The target was the AbiEi antitoxin C-terminal domain-containing protein from Actinomycetes.

Target sequence: MAVVTKLERLREFALDQHGFVTSAQAADEGVSHAELSTMVSRDRLERPVRGVYRVPQVAETEYDEYQLAVLWTGVPEAHLSHDTALAAWEVSDINPSRIHLTVARHRRLRRAGGERYVVHYDDLDSDRVTWWQGIPIADVTAAIGQCIASGVPSYLIRQALDRAGRTSRLLVPDRERLTQELEVRDGGA

Starting binder sequence: MLTPEEKKELLEILLPKAQEKFGVSDNFVYWMRQYFGGPGDPTEEIFEEQLEILDELEEVVNKGGDLEDLREVFRKTRKLFRKYLKSQQ

The two are predicted to dock like this:
Amino acid sequence: MAVVTKLERLREFALDQHGFVTSAQAADEGVSHAELSTMVSRDRLERPVRGVYRVPQVAETEYDEYQLAVLWTGVPEAHLSHDTALAAWEVSDINPSRIHLTVARHRRLRRAGGERYVVHYDDLDSDRVTWWQGIPIADVTAAIGQCIASGVPSYLIRQALDRAGRTSRLLVPDRERLTQELEVRDGGA
Amino acid sequence: MLTPEEKKELLEILLPKAQEKFGVSDNFVYWMRQYFGGPGDPTEEIFEEQLEILDELEEVVNKGGDLEDLREVFRKTRKLFRKYLKSQQ
């Protein structure tokens, strides 16, 4: 087997993350910050944000901005959530202008470059985080619950409950529970 | 052959041992856990490959592998996870 260079390891990693790799992921592969800096100075990598690198040879897709948003947080449990997750799953006509992310409740993100993001601080059971286009995302059940709690308009949530139920993306007990949660929220209005 | 619950239990035994032995980050442990914990039911082929990777992890942790061996297990896990995601499309 031929010796795999550090750059080749990063490229293979990046193919599964829409062309991106983080400093933490590189470090786990034995690639130092100094080596990453050198690769950037030699135009082998790009650095769109602090701690996140991109392999320019990987073709861009419409999903790149979502992957970058998750990696921008710098925390491993980060996932697409709320309005963004409902839109991604195509269960609602919701059309968020910013990308919604959730990180653990104890986090305090103080990073530049998040103007296009909405960061939520809440713990989500890891069993409720799934994958969309290879990007961590709240599943349909969790996304609907998140949107109820965050105040998304009721008609968009009812669309999600109906469409997810009809397409078997939502178990009947979960649909019933979420419908009741929405009614409780709305009854206080 | 292990059940899905037994697979998860073995992983949770091995990851702390790997971290203690090799000093890998909490990030490494978290992503190993996430890559094995894909939602839904994997195909029989994917599940069998997950078990093979667990055997390799156990060998590395318990039988004298080094950090590069552990990194190779991580890379295999990640590659299998991407195969799993493609099988769901």
């Amino acid at each position: 087997m031929a010796v795999v260079t550090k750059l080749e390891r990063l490229r293979e990693f990046a193919l599964d993350q829409h062309g991106f790799v983080t400093s933490a992921q590189a470090a786990d592969e034995g690639v130092s910050h100094a080596e990453l800096s050198t690769m950037v100075s030699r135009d082998r990598l790009e650095r769109p944000v602090r701690g996140v690198y991109r392999v320019p040879q990987v073709a861009e897709t419409e999903y790149d901005e979502y992957q970058l948003a998750v990696l921008w947080t710098g925390v491993p449990e980060a996932h697409l959530s709320h309005d963004t997750a409902l839109a991604a799953w195509e269960v609602s006509d919701i059309n968020p202008s910013r990308i919604h992310l959730t990180v653990a409740r104890h986090r305090r993100l103080r990073r530049a470059g998040g103007e296009r993001y909405v960061v939520h601080y809440d713990d989500l059971d890891s069993d409720r985080v799934t994958w969309w286009q290879g990007i961590p995302i709240a599943d349909v059940t969790a996304a609907i619950g998140q949107c109820i709690a965050s105040g998304v308009p009721s008609y968009l949530i009812r669309q999600a409950l109906d469409r997810a139920g009809r397409t078997s993306r939502l178990l009947v007990p979960d649909r019933e529970r979420l419908t009741q949660e929405l009614e409780v929220r709305d009854g206080g209005a | 052959m292990l059940t899905p619950e037994e697979k998860k239990e073995l992983l949770e035994i091995l990851l702390p041992k790997a971290q203690e032995k090799f000093g890998v980050s909490d990030n490494f442990v978290y992503w190993m856990r996430q890559y094995f914990g894909g939602p839904g039911d994997p195909t029989e082929e994917i599940f069998e490959e997950q078990l093979e990777i667990l055997d390799e992890l156990e060998e590395v942790v318990n039988k004298g592998g080094d950090l590069e061996d552990l990194r190779e297990v991580f890379r295999k896990t990640r590659k299998l996870f991407r195969k799993y995601l493609k099988s769901q499309q």

Every structure here was computed, and every statement about binding was drawn from those predictions, with nothing measured in the lab.

## Mutant 1: F81R

F81R was predicted to strengthen binding relative to the starting design. In the binder's fourth helix, F81 had rested against W131, on a strand of the target. Arginine kept that contact and added a hydrogen bond to the backbone of the target's G134, while the neighbouring binder residue R82 gained one to the backbone of E12. Arginine's flat guanidinium group can lie against an aromatic ring and also donate hydrogen bonds, which probably suited a spot with both a tryptophan and exposed backbone. This mutant became the baseline.

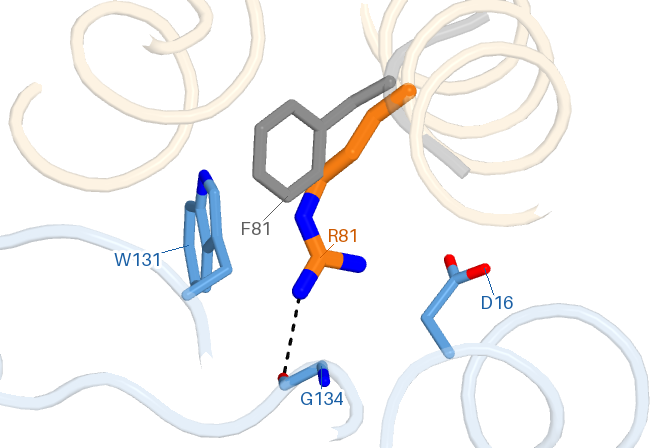
F81R near the target's D16, W131 and G134, with the old side chain in gray, the new one in orange and target residues in blue. The close-ups each come from a single predicted structure, whose polar contacts are dashed; the text goes by what most predictions agree on, which may be fewer bonds.

## Mutant 2: F74Y

With F74Y, the modelled interface deteriorated sharply. F74, also in the fourth helix, lay against the target's F13, and tyrosine did the same. Elsewhere, the binder's N27 gained a hydrogen bond to the target's D28, and its R71 no longer sat near the like-charged R9 of the target. None of this explained so large a setback. The added hydroxyl may have been hard to accommodate in a nonpolar contact. The baseline kept F74.

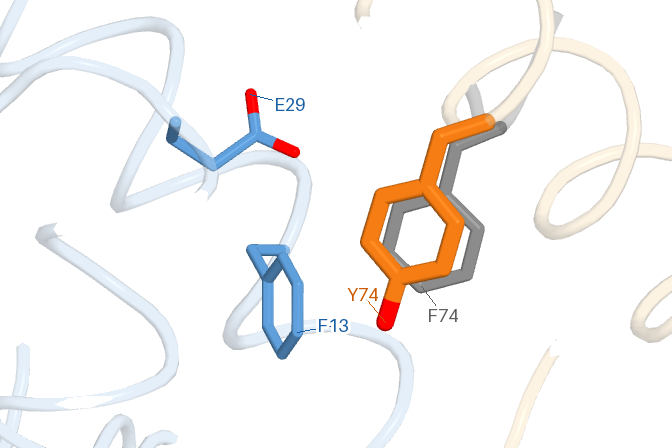
F74Y with the target's F13 and E29.

## Mutant 3: R71H

The R71H mutant was much less likely to bind, by the model, and was set aside. From the fourth helix, R71 had donated a hydrogen bond to the backbone of the target's D28 and leaned on E29, despite the nearby positive charge of the target's R9. With histidine, the model could not place the binder reliably, so there were no new contacts to compare. Histidine is shorter and mostly uncharged, and plausibly could neither reach that backbone nor complement the acidic side chains around it.

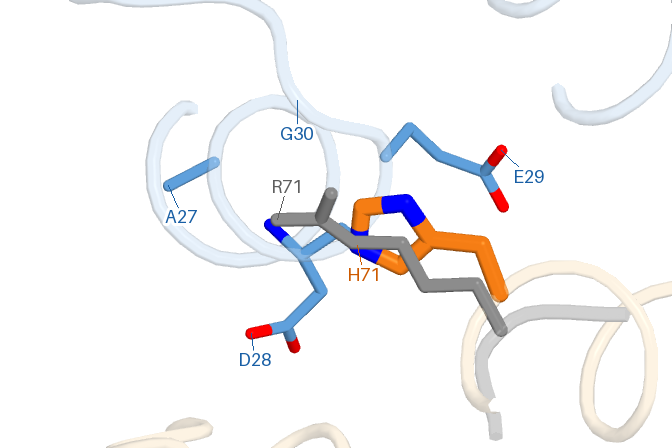
R71H with the target's A27, D28, E29 and G30.

## Mutant 4: Q34K

Q34K was expected to help. Q34, in the binder's second helix, had touched only the target's W131. Lysine stayed against W131, added contact with V129 and formed hydrogen bonds to the backbone of the target's S126 and V129. The likely advantage was that both parts of the side chain found a use: the long hydrocarbon stem covered nonpolar surface, and the terminal amine reached backbone carbonyls. The edit joined F81R in the baseline.

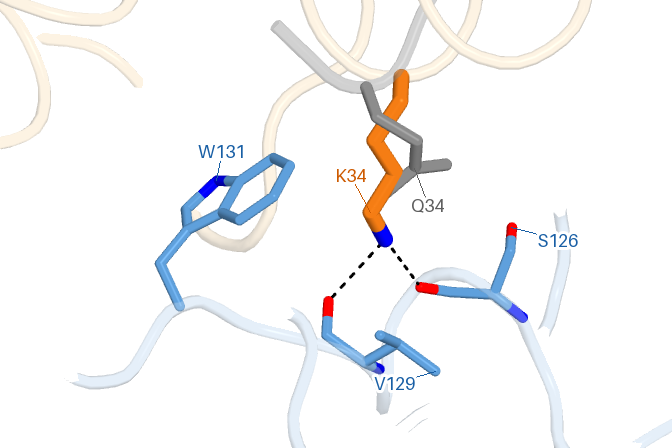
Q34K with the target's S126, V129 and W131.

## Mutant 5: R81F

Restoring the original phenylalanine with R81F was predicted to be harmful. The ring still met the target's W131, but it could not make arginine's hydrogen bond to the G134 backbone. Other losses followed: the binder's S25 gave up its backbone hydrogen bond to the target's D28, P39 left the target's T130, and L85 left W131. The result agreed with the first mutant and suggested that arginine helped seat the binder beyond its immediate neighbours. R81 stayed.

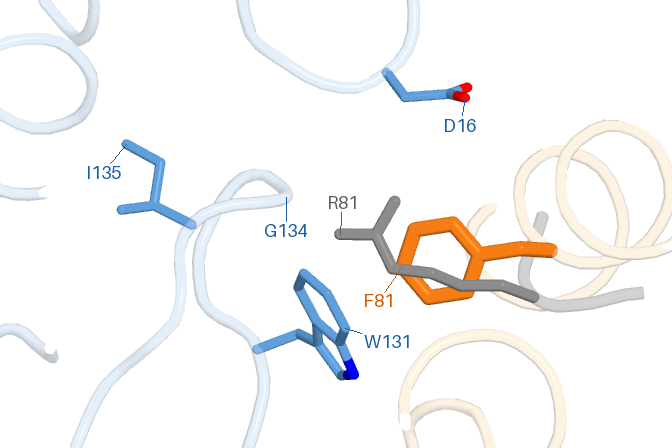
R81F with the target's D16, W131, G134 and I135.

## Mutant 6: V24I

V24I was predicted to weaken binding and was not kept. V24, in the loop before the binder's second helix, only grazed the target's D28, and isoleucine made no consistent contact with the target. So small a change in contacts did not account for the outcome. One possibility was that the extra carbon disturbed the loop, which also carried S25, a hydrogen-bonding partner of D28.

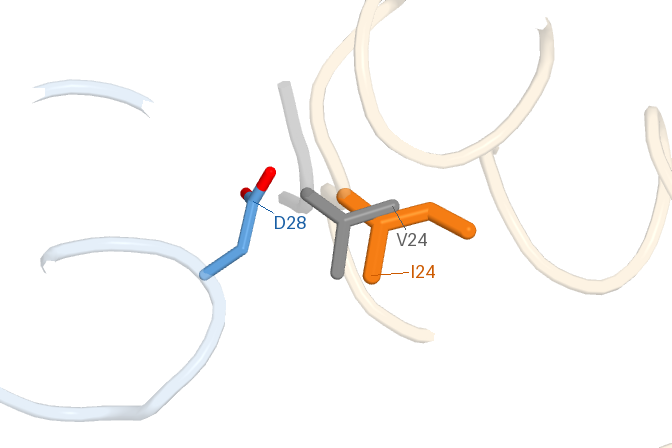
V24I with the target's D28.

## Mutant 7: Y30Q

Y30Q was expected to hurt badly. Y30, in the second helix, had lain across P76 and E77 in a loop of the target, and the glutamine mutant yielded no trustworthy bound arrangement. Aromatic rings fit well against the ring of proline, whereas glutamine offers a smaller, more flexible and more polar surface. Losing that broad contact was the likely cause, though it could not be checked against a new interface. The baseline retained Y30.

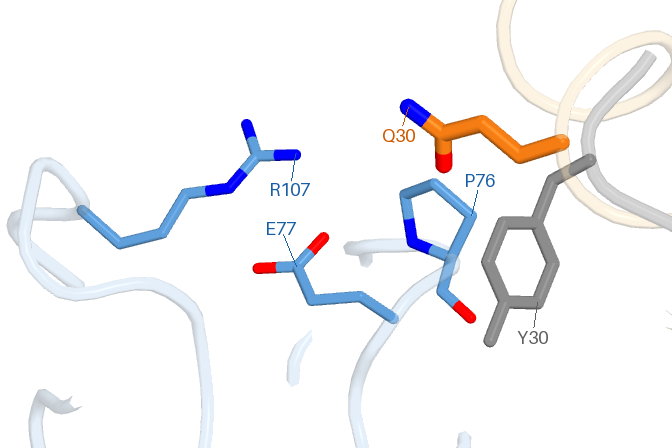
Y30Q, with the variant laid onto the earlier design's pose, beside the target's P76, E77 and R107.

## Mutant 8: R78K

R78K made the binder far less likely to bind, by the model. In the fourth helix, R78 had rested on the target's F13 while forming salt bridges with D16 and E29. With lysine, the prediction did not settle on a dependable complex. Since the positive charge was preserved, the side chain's shape probably mattered: a guanidinium spreads its hydrogen-bond donors widely enough to link separate carboxylates, which lysine's compact amine does less readily. The edit was dropped.

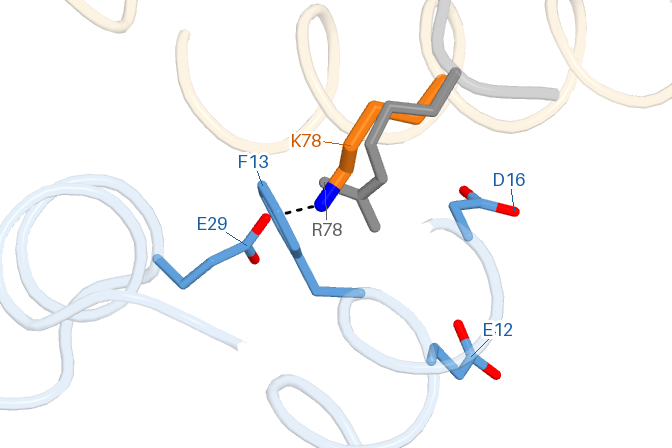
R78K with the target's E12, F13, D16 and E29.

## Mutant 9: R81K

The modelled interface deteriorated with R81K. Lysine remained against the target's W131 but lacked the hydrogen bond that arginine had made to the backbone of G134. Positive charge alone therefore seemed insufficient here, and arginine's greater reach and flat end probably fitted the site better. The baseline was unchanged.

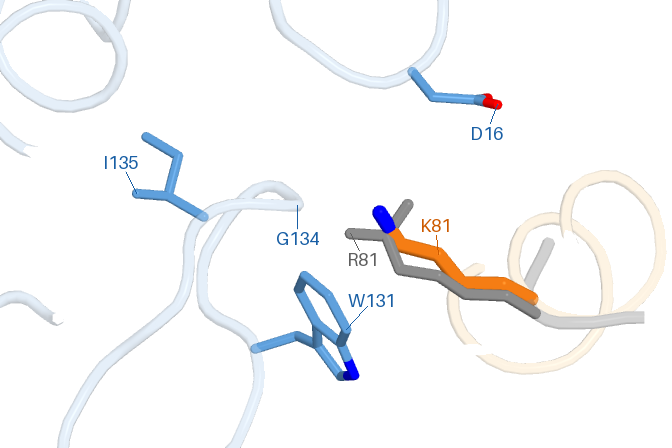
R81K with the target's D16, W131, G134 and I135.

## Mutant 10: N27Y

N27Y was predicted to be helpful. Near the start of the second helix, N27 had only brushed the target's A24 and P76. Tyrosine made contact with the target's T22, Q25, G74, V75 and P76, and formed a hydrogen bond to the backbone of V75. The binder's R78 also gained a salt bridge with the target's E12. The larger side chain appeared to fill space that asparagine had left unused, supplying both a broad ring and a polar anchor. It was carried forward with Q34K/F81R.

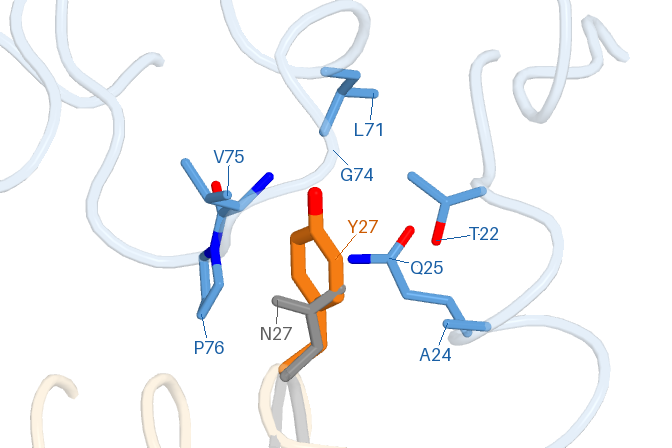
N27Y with the target's T22, A24, Q25, L71, G74, V75 and P76.

## Mutant 11: Y35V

The modelled interface improved with Y35V. Y35, in the second helix, had touched the target's W131, whereas valine had no lasting contact with the target. The gains appeared elsewhere: the binder's W31 came against the target's F13 and D16, and S25 against A24, although R82 lost a salt bridge with E12. Removing a bulky ring may have let W31, one helical turn away, settle into a better position, outweighing the lost contacts. The baseline now carried N27Y/Q34K/Y35V/F81R.

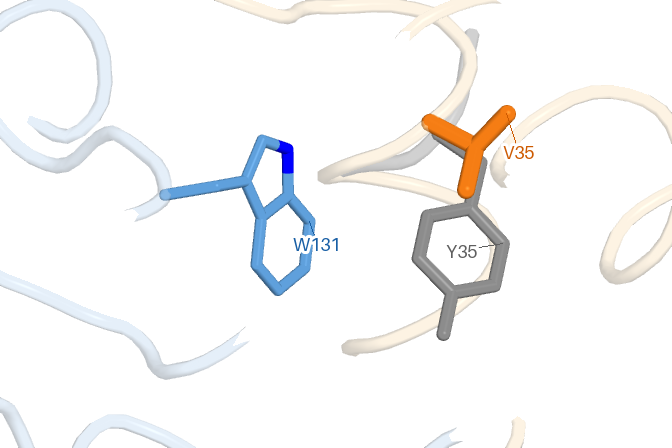
Y35V with the target's W131.

## Mutant 12: P4R

P4R was predicted to be harmless, though it brought no benefit. Position 4 lay near the start of the binder's first helix, and neither proline nor arginine engaged the target from there. The added charge presumably sat too far from the target's acidic residues to matter. The baseline kept its proline.

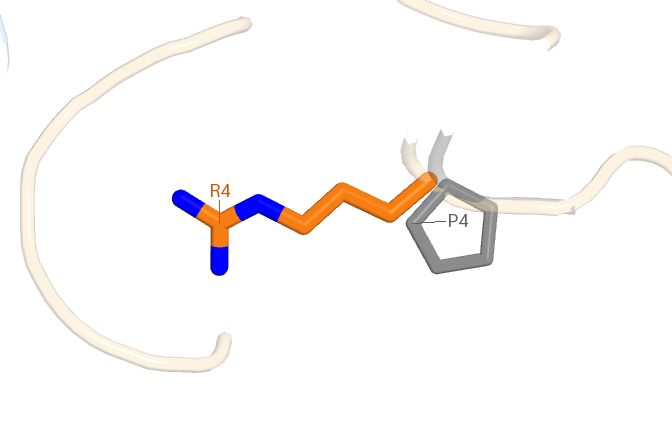
P4R, with no target residue close enough to be drawn.

## Mutant 13: R81K

Tried on the baseline that now included N27Y/Y35V, R81K was again expected to hurt. This time lysine preserved the hydrogen bond to the target's G134 backbone as well as the contact with W131, but it lacked arginine's additional close contact with G134. The hydrogen bond thus could not be the whole explanation for the preference. Taken together, the mutants at this position pointed to the guanidinium's combination of flat surface and hydrogen bonding. Arginine was retained.

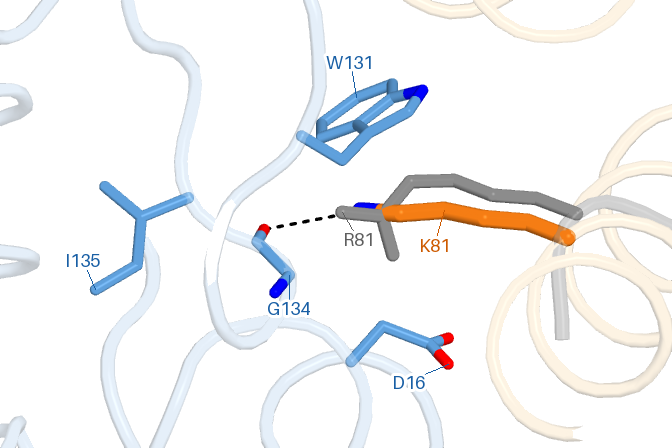
R81K with the target's D16, W131, G134 and I135.

## Mutant 14: D41N

D41N left predicted binding about the same. D41 sat in the loop after the binder's second helix without a persistent contact to the target, and asparagine made none either. Removing a negative charge at this spot, with little change in shape, seemed to matter little. The edit was not adopted.

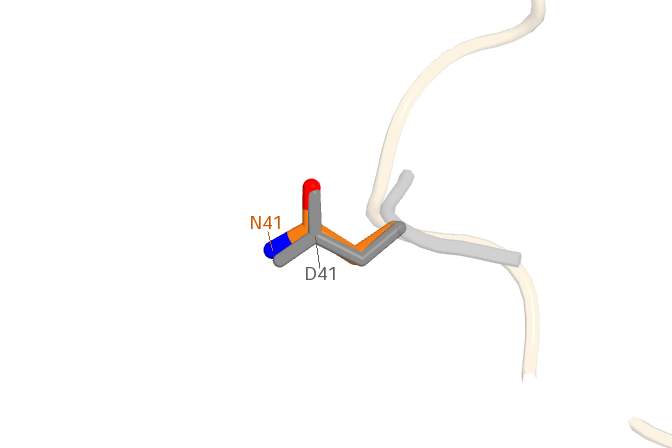
D41N, with no target residue near enough to be shown.

## Mutant 15: P39L

With P39L, the binder was about as likely to bind as the baseline, by the model. P39, in the same loop, had rested on the target's T130, while leucine only skimmed W131. The binder's R82 gained close contact with the target's D16, and its Y84 lost contact with W131. These small shifts may have offset each other, and they suggested that the proline's contact with T130 was dispensable. With nothing gained, the baseline kept P39.

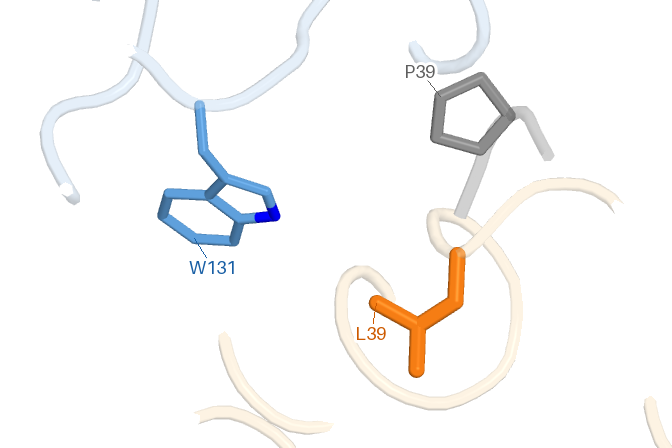
P39L, with the old binder laid onto the new pose, beside the target's W131.

## Mutant 16: R78H

R78H was predicted to weaken binding severely. In this baseline, R78 formed salt bridges with the target's E12, D16 and E29 and lay against F13 and D16. Histidine kept the F13 contact and made a hydrogen bond to D16, but every salt bridge from this position disappeared. The binder's W31 also lost a hydrogen bond to the target's Q17. Along with the lysine mutant, this implied that the acidic cluster needed arginine's charge, length and spread of donors together. R78 remained.

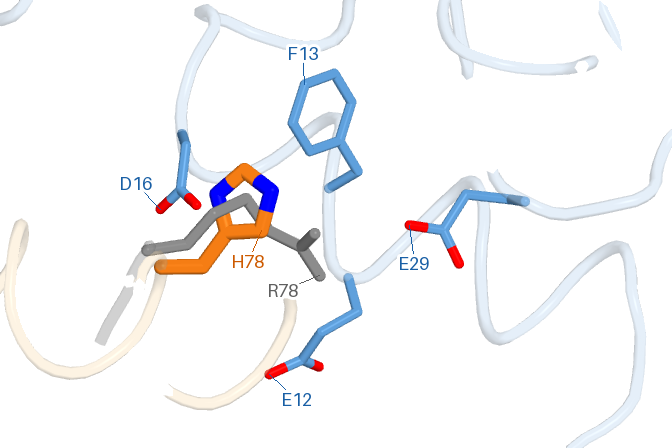
R78H with the target's E12, F13, D16 and E29.

## Mutant 17: F74T

F74T was predicted to be harmful and was not carried forward. Threonine lost phenylalanine's contact with the target's F13 and made only a glancing one with E29. The binder's W31 also lost its contacts with the target's F13 and D16 and its hydrogen bond to Q17, and a new contact between the binder's R71 and the target's R9 evidently did not compensate. F74 may therefore have helped to organize the surface around F13. Threonine was probably too small for that role, and both it and tyrosine brought a hydroxyl to a site that seemed to prefer a plain nonpolar ring.

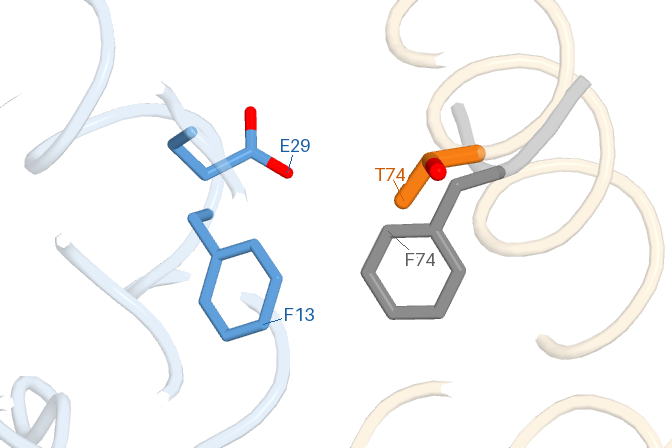
F74T with the target's F13 and E29.

## The final design

The best design overall was N27Y/Q34K/Y35V/F81R. It was far more likely to bind than the starting design, by the model, and its interface was predicted with confidence.

Final binder sequence: MLTPEEKKELLEILLPKAQEKFGVSDYFVYWMRKVFGGPGDPTEEIFEEQLEILDELEEVVNKGGDLEDLREVFRKTRKLRRKYLKSQQ

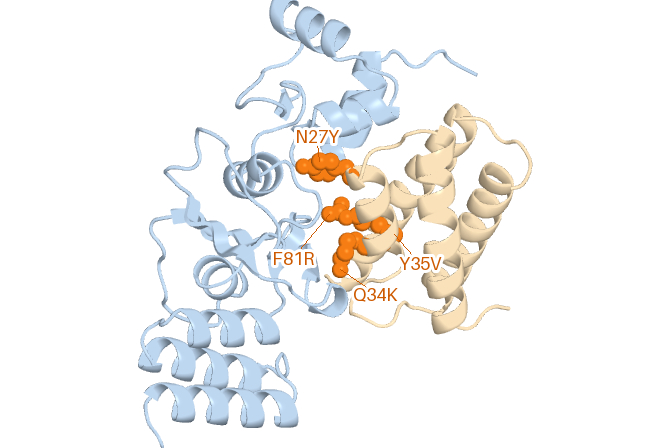
The whole final complex, with the target in pale blue, the binder in pale orange and the side chains that differ from the start as orange spheres.

## What the target wanted from a binder

The predictions favored an interface carried by the binder's second and fourth helices. On the fourth, they favored arginine at 78 for the target's E12, D16 and E29, arginine at 71 for the D28 backbone and E29, and phenylalanine at 74 against F13. The binder's R75 and R82 added salt bridges to E29 and D16, respectively, but were never edited. Around the target's W131, the model preferred long, positively charged side chains that could also reach backbone: arginine at 81 toward G134 and lysine at 34 toward S126 and V129.

On the second helix, tyrosines at 27 and 30 were favored for the target's loop from G74 to E77. At 35, valine was preferred to tyrosine, possibly because it made room for the binder's W31 to meet the target's F13 and D16.

The changes to avoid, according to the predictions, were histidine at 71, lysine or histidine at 78, lysine or phenylalanine at 81, tyrosine or threonine at 74, glutamine at 30 and isoleucine at 24. Several of these looked conservative, so similar charge or shape was a poor guide at this interface. The edits tried at 4, 39 and 41 made little predicted difference.